Interviewer: How does a small helical binder grip a surface where exposed hydrophobic side chains lie beside charged ones? That is the problem posed by this nucleoside 2-deoxyribosyltransferase from the Microgenomates group, possibly a single domain of it.

The target sequence is: MNREKEVSCVISGSFGKFKPEIDRAIDNFRDLGVTVLAPGKGWLYIPPQRQYSRSAFFRPLHSEVGRTIKQIEDEFLDAIRNSDFLYVVNPDGFIGQTVGMEIGFAVACDKPVYSQKQIPVGLEFDPVWAEIVTSIKPLAPEEIVRQIAERKLSKL

The starting 88-residue minibinder is: DDEEDVAELEALLAALEEADNSGAAANFSPMLRVVLKFTMQFIRNYLKWWRNRDRDDEDDDERYRFRRFAHLLIRLAREILEKMRKQQ

The predicted pose of the binder on its target:
Amino acid sequence: MNREKEVSCVISGSFGKFKPEIDRAIDNFRDLGVTVLAPGKGWLYIPPQRQYSRSAFFRPLHSEVGRTIKQIEDEFLDAIRNSDFLYVVNPDGFIGQTVGMEIGFAVACDKPVYSQKQIPVGLEFDPVWAEIVTSIKPLAPEEIVRQIAERKLSKL
Amino acid sequence: DDEEDVAELEALLAALEEADNSGAAANFSPMLRVVLKFTMQFIRNYLKWWRNRDRDDEDDDERYRFRRFAHLLIRLAREILEKMRKQQ
């Protein structure tokens, strides 16, 4: 197996709000032969006393037991640095500040960013993001994989 | 440790501002320059929030969210500074 030609990605989005859509994206990319470096299967644990809290979103997953918040975040960001692209699951088009920072990290690492839906210009919190979000185009997963595979071959 | 993260963010913000003012980002792509600007703005907003927070009303959910947010900003700021260093 030639690892230099294997495609990998990270999937970002509102993990608490769009878990089914994120799970579907993980399966879809895996079906296309893409290694999803993050998130892992079973990535969300919601404690019963906090199941309506946004911060329950950040509780350790089964695979994250025994890790600090910083270790969990470092692993996610390291996955972005080691991936071929970042895919944003945004069924309603919008992104939050955390996803915006993950996009910024991907840009700083020279990683292409794609989204499920066009992200609207004039983000709810900060219109300065307009230049970033207008450069992120929605593409079907099959087309993303084709474009990324072509980019990797052209760099050899 | 929240106080350590805040101190790191203050140092990183100062470093980003110094580098921006000195022209260290001159070779950044337009996209990366926008990332630099909003990173500094997010750090300023976080530090303002931290200084004005009501510690007696803070719950575990809020504390967890802010620790994650602070760490993301630290990692993003460090990546930007490393990119500046490599391009110099």

Designer: Binder helices 2 and 3 cover a nonpolar patch around the target's M101, G104 and F105, and helix 3 also passes its acidic E73, D74 and D78. Every structure and effect on binding here is a model's informed guess, with nothing measured. Each round is compared with the parent, the best design so far.

Interviewer: Start with F to L at position 38 in helix 2, plus H to R at 71 and R to L at 75 in helix 3.

Designer: Predicted binding is weaker, so the parent stays. L38 trades the target's I132 for V128. R71 pairs with target D74 but approaches the positive K70, while L75 gives up salt bridges to D74 and D78. Any of these could contribute.

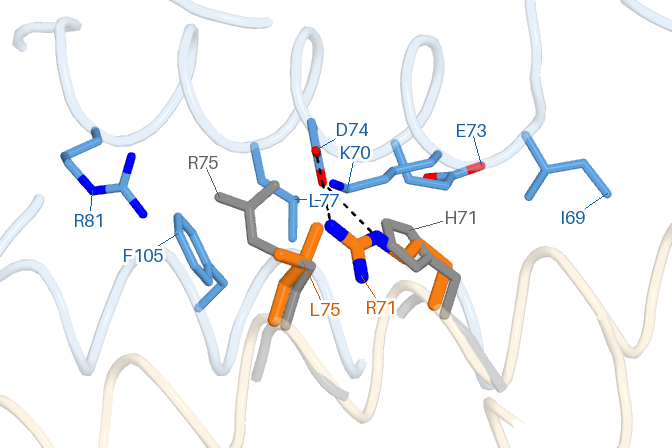
R to L at 75 and H to R at 71 near target K70, E73 and D74, with old side chains gray, new ones orange and target residues blue. Here and below, any dashes link polar atoms that lie close in one sampled model; only those that persist from model to model count as bonds in the text.

Interviewer: What about D to K at position 61, F to M at 69 and L to G at 76, all in helix 3?

Designer: Computed binding goes down, and none is kept. K61 loses hydrogen bonds to target S53 and S55, and M69 loses Q97. L76 covered the target's M101, G104 and F105, whereas glycine only grazes F105, probably leaving a gap.

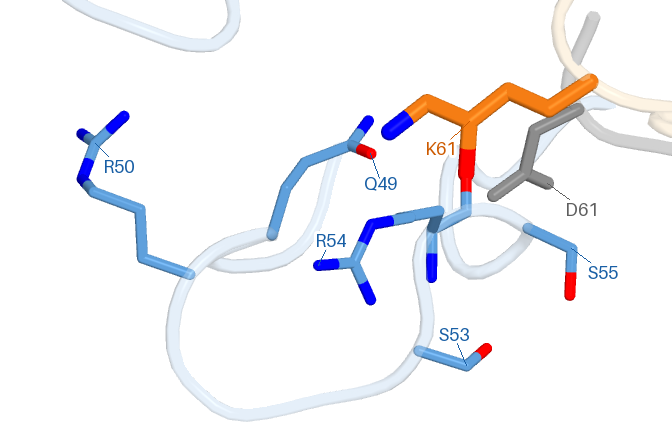
D to K at 61 beside target S53 and S55.

Interviewer: And Y to F at position 64 with R to Q at 67, in the same helix?

Designer: The pair is predicted to be advantageous and enters the parent. F64 keeps target I69 and exchanges F58 for F57, losing tyrosine's hydrogen bonds to the backbone of F58 and R59. Q67 touches I69 less than arginine did. These contacts don't explain the gain.

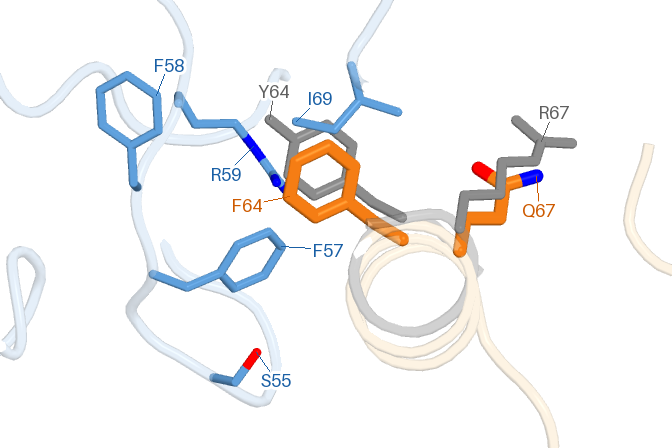
Y to F at 64 and R to Q at 67 near target F57, F58 and I69.

Interviewer: Next come V to F at position 34 in helix 2, F to H at 69 and E to V at 79 in helix 3.

Designer: The modelled interaction gets stronger, and all three carry forward. F34 lies against target V128 and E131. H69 retains M101 and adds a hydrogen bond to T98. V79 sacrifices a salt bridge to R81, but may suit the target's nonpolar F105 and A108 better than a carboxylate does. The credit can't be divided.

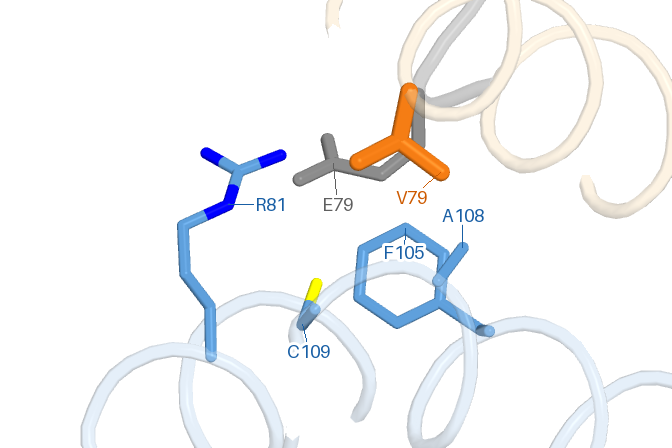
E to V at 79 among target R81, F105, A108 and C109.

Interviewer: What follows from F to E at position 64 and H to R at 69?

Designer: They are predicted to be tolerated, with no gain, so the parent stands. E64 still reaches target I69, and R69 keeps M101 without the T98 hydrogen bond. Neither the ring at 64 nor that bond seems essential.

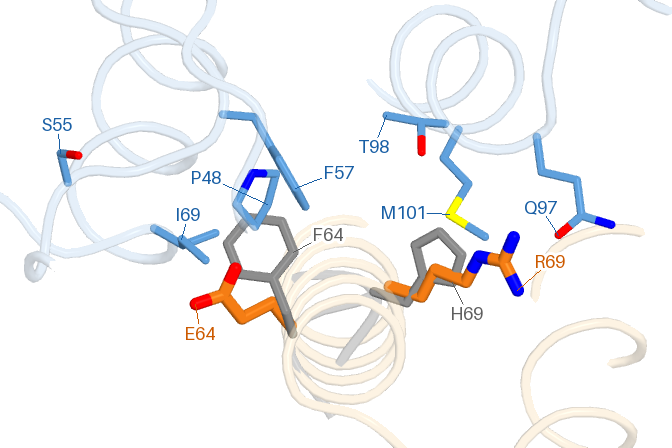
F to E at 64 and H to R at 69 with target I69, T98 and M101.

Interviewer: Along helix 3, take R to A at position 63, R to Q at 65 and L to K at 76.

Designer: This is a far poorer predicted binder, and it is dropped. Neither arginine had a lasting target contact, and Q65 only brushes target S55. K76 meets G104 and F105 as leucine did, but burying a charge on that nonpolar surface is probably costly.

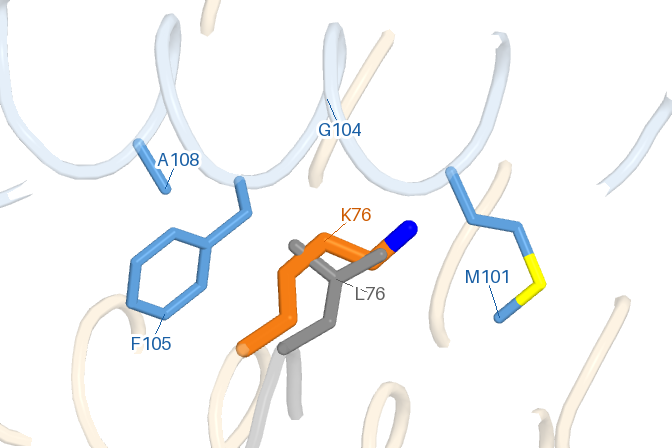
L to K at 76 facing target G104 and F105.

Interviewer: How about F to Y at position 64 with R to V at 65?

Designer: Computed binding is essentially unchanged, as is the parent. Y64 keeps target I69 and trades S55 for F58, while position 65 stays clear of the target. Since tyrosine returns without evident cost, the earlier gain can't simply be credited to phenylalanine.

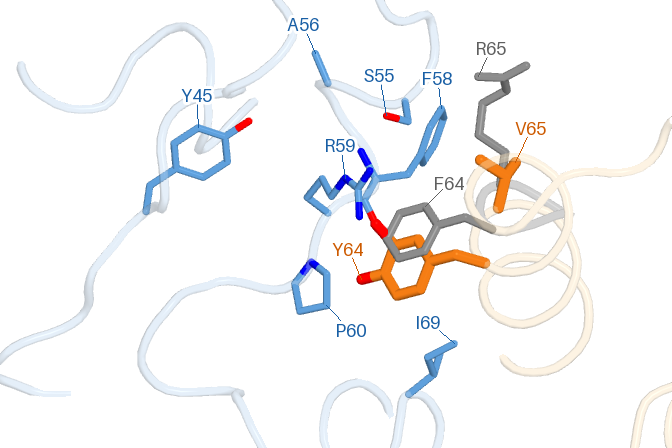
F to Y at 64 and R to V at 65 near target S55, F58 and I69.

Interviewer: And A to E at position 15 in helix 1, with R to A at 63 and F to Y at 64?

Designer: Predicted binding holds level, so they aren't adopted. Positions 15 and 63 have no settled target contact before or after, and Y64 still rests on target I69. That makes A63 an unlikely cause of the large loss alongside K76.

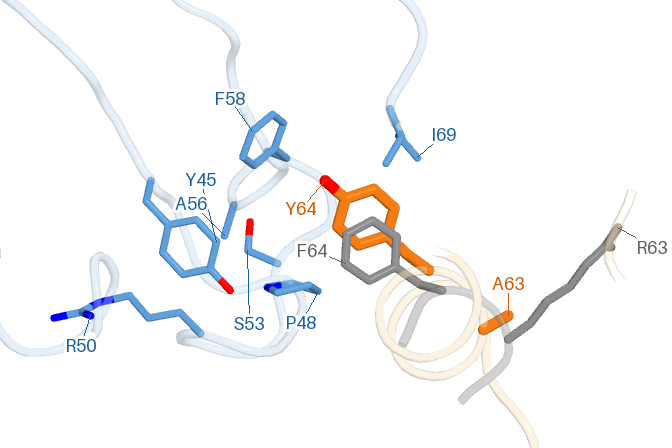
F to Y at 64 and R to A at 63 near target F58 and I69.

Interviewer: Now P to A at position 30 and M to I at 31 in helix 2, with I to D at 80 in helix 3.

Designer: The set is predicted to be severely damaging and is discarded. A30 loses a faint touch on target E131. M31 reached V107, I132, S135 and I136, but isoleucine keeps only V107. D80, like isoleucine, skims target A108, and its charge may be unwelcome there or within the binder.

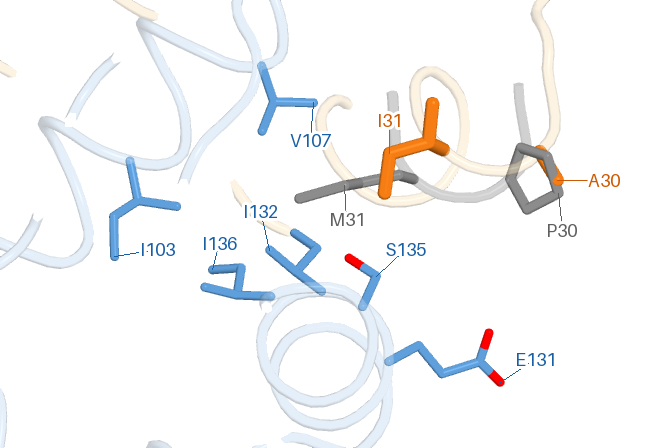
M to I at 31 and P to A at 30 near target V107, E131 and I132.

Interviewer: What of L to M at position 32 in helix 2 and L to F at 76?

Designer: Predicted binding is much weaker, and the parent remains. L32 lay against target V107 and A108, and L76 against G104 and F105. The variant can't be placed reliably on the target, so there are no new contacts to interpret.

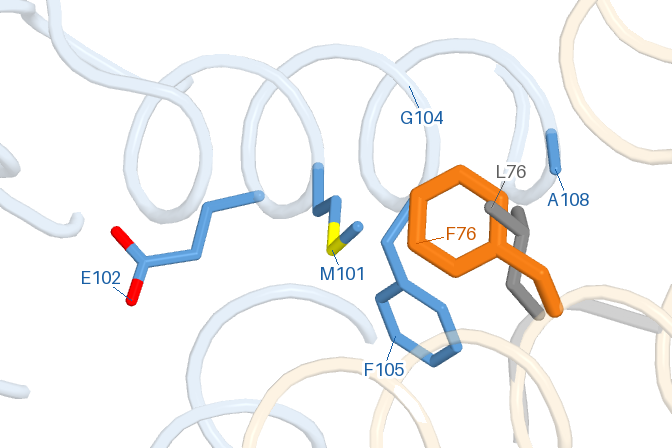
L to F at 76 with target G104, F105 and A108.

Interviewer: Consider R to K at position 75 and I to Q at 80.

Designer: The modelled interaction gets weaker, so neither stays. K75 keeps target D74 and L77 but loses the D78 salt bridge, perhaps because lysine lacks arginine's broad charged head. Q80 still only skims A108, though replacing a hydrophobic residue there could also matter.

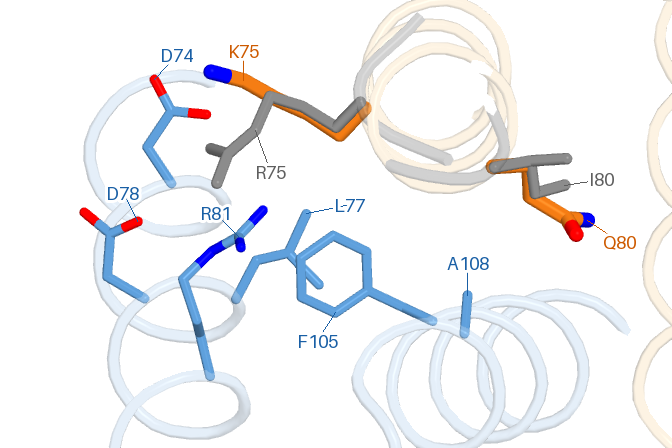
R to K at 75 and I to Q at 80 near target D74, D78 and A108.

Interviewer: Then M to A at position 31, with H to W at 71 and L to I at 72 in helix 3?

Designer: This is a better predicted binder and becomes the parent. W71 gives up a hydrogen bond to target D74 and spreads across I69, K70 and E73, a plausible benefit of its large ring. I72 keeps leucine's partners, E73, L77 and M101. A31 sheds most of methionine's contacts, so their loss alone hardly explains the drop with I31. No swap is isolated.

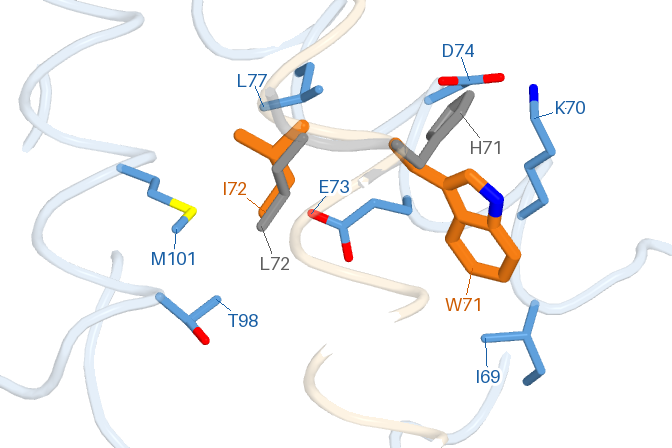
L to I at 72 and H to W at 71 against target I69, K70, E73 and M101.

Interviewer: What happens with D to E at position 61, L to F at 76 and K to Q at 83 in helix 3?

Designer: Computed binding goes down sharply, and the parent is retained. E61 loses target S53, and Q83 exchanges the D110 salt bridge for a hydrogen bond to the A108 backbone. F76 adds M101, yet binder V35 and F38 lose target G104 and G100. The ring may be wedging helix 2 away.

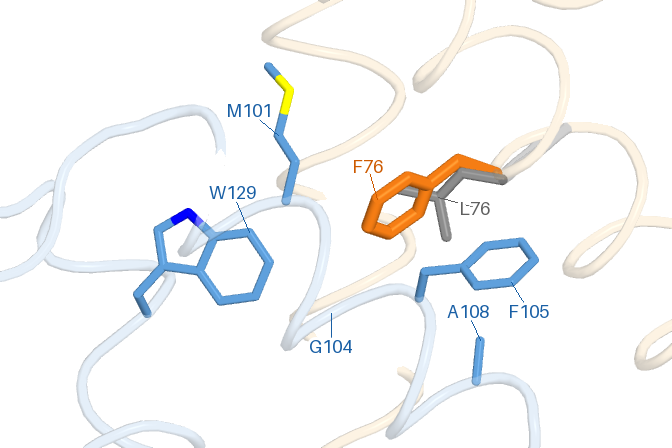
L to F at 76 near target M101, G104 and F105.

Interviewer: And F to M at position 66, L to F at 76 and R to A at 85, all in helix 3?

Designer: They are predicted to be highly damaging and are left behind. Positions 66 and 85 don't engage the target in either form. F76 adds target M101 and A108, but binder V35 again loses G104. More contact for one residue need not mean a better overall fit.

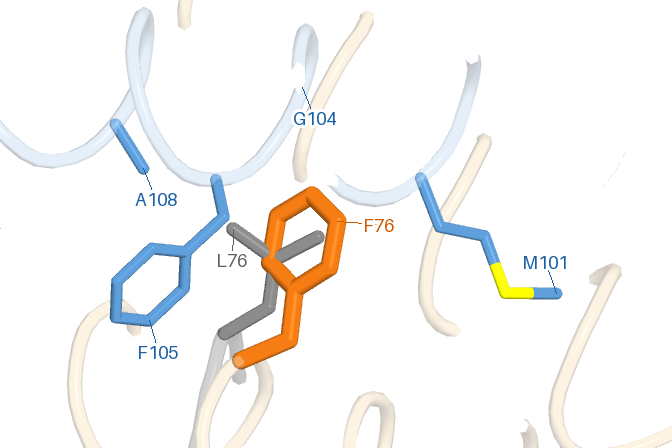
L to F at 76 with target M101, G104, F105 and A108.

Interviewer: How do F to L at position 34, I to G at 72 and K to H at 83 fare?

Designer: Predicted binding is weaker, so all are dropped. L34 keeps target V128 and I132 and adds E131. G72 loses E73 and scarcely reaches L77 and M101, probably leaving a hollow. H83 replaces the D110 salt bridge with a hydrogen bond to the A108 backbone.

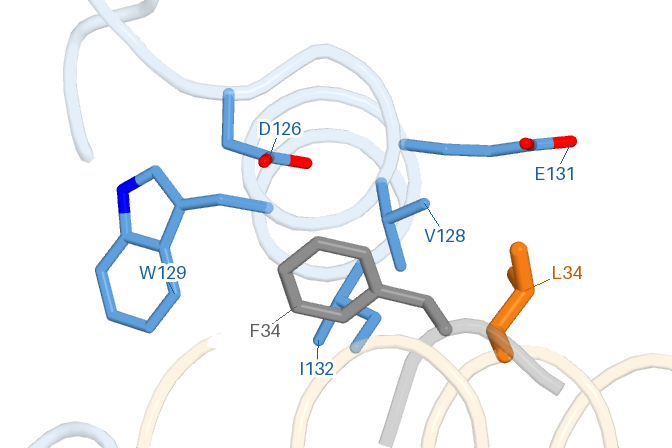
F to L at 34 beside target V128, E131 and I132.

Interviewer: Take Y to F at position 46 in helix 2, with L to F at 76.

Designer: The modelled interaction gets far weaker, leaving the parent in place. Position 46 makes no stable target contact either way. F76 adds target M101, while binder V35 and F38 again lose G104 and G100. The repeated pattern suggests crowding at 76, though that swap never appears alone.

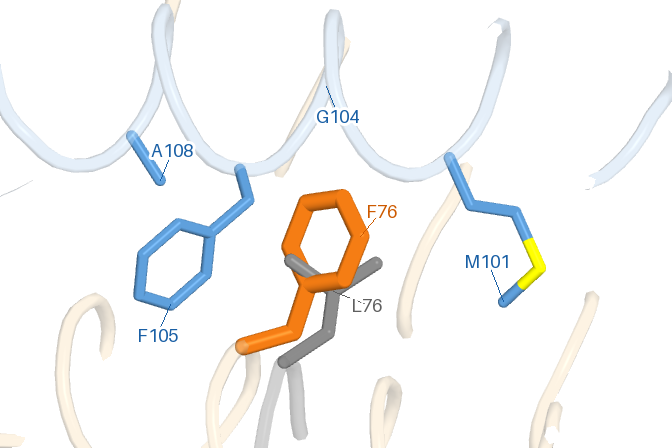
L to F at 76 facing target M101, G104 and F105.

Interviewer: What about D to E at position 61, F to Y at 64 and K to Q at 83?

Designer: These are predicted to be tolerated, without displacing the parent. E61 loses its hydrogen bond to target S53, Y64 adds F57, and Q83 trades D110 for the A108 backbone. Those polar links seem dispensable, which further implicates F76 in the earlier loss with E61 and Q83.

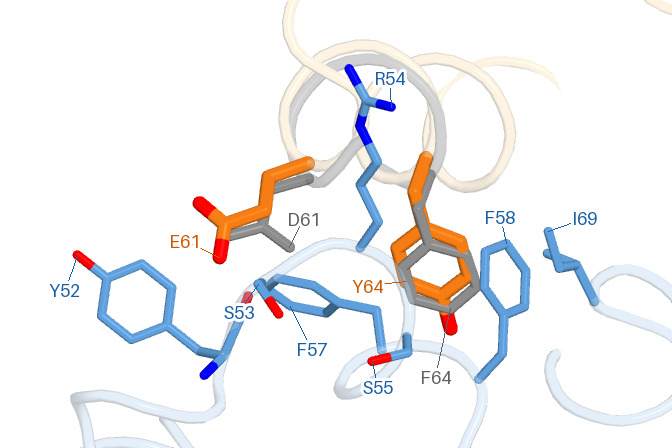
D to E at 61 and F to Y at 64 near target S53, F57 and I69.

Interviewer: And A to Q at position 31, W to R at 71 and R to L at 75?

Designer: Computed binding stays about the same, and the parent holds. Q31, like alanine, grazes target V107 and I132. R71 loses I69 but pairs with D74, perhaps offsetting the salt bridges that L75 loses to D74 and D78. Binder D1, D2 and D5 also gain contacts with target K70. R71 and L75 appeared in the opening round too, so that loss may reflect L38 or the different parent.

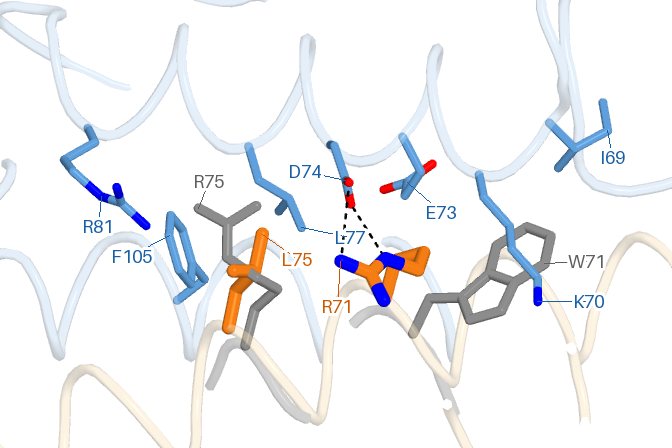
R to L at 75 and W to R at 71 near target K70, D74 and L77.

Interviewer: Which design comes out best overall?

Designer: The parent from round twelve, a far better predicted binder than the start, with a confidently modelled interface. It carries A31, F34, F64, Q67, H69, W71, I72 and V79.

Its sequence is: DDEEDVAELEALLAALEEADNSGAAANFSPALRFVLKFTMQFIRNYLKWWRNRDRDDEDDDERFRFQRHAWILIRLARVILEKMRKQQ

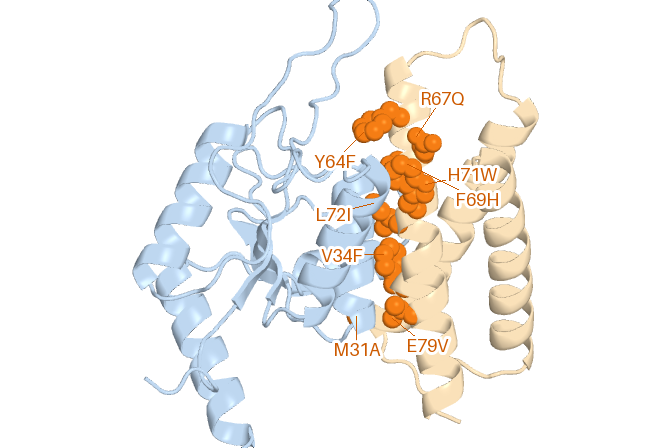
The final complex, with the target pale blue, the binder pale orange and side chains changed from the start as orange spheres.

Interviewer: So what does this target want from a binder?

Designer: The predictions favor a closely fitted nonpolar core, above all leucine at binder position 76 over target G104 and F105. Aliphatic side chains at 72 and 79 flank it, covering target L77, M101 and A108. From helix 2, L32, F34, V35, F38 and F42 extend the cover toward target V107, V128 and I132, though most are little explored.

At the charged edge, the favored design has binder W71 lying across target I69, K70 and E73, with binder R68 pairing with E73 and R75 with D74 and D78. R71 with L75 appears comparable, and binder positions 61, 64, 69 and 83 accept some variety. Remembering that swaps always come in groups, the predictions argue against glycine at 72 or 76, polar replacements for I80 and, most strongly, a charge or an aromatic ring at 76.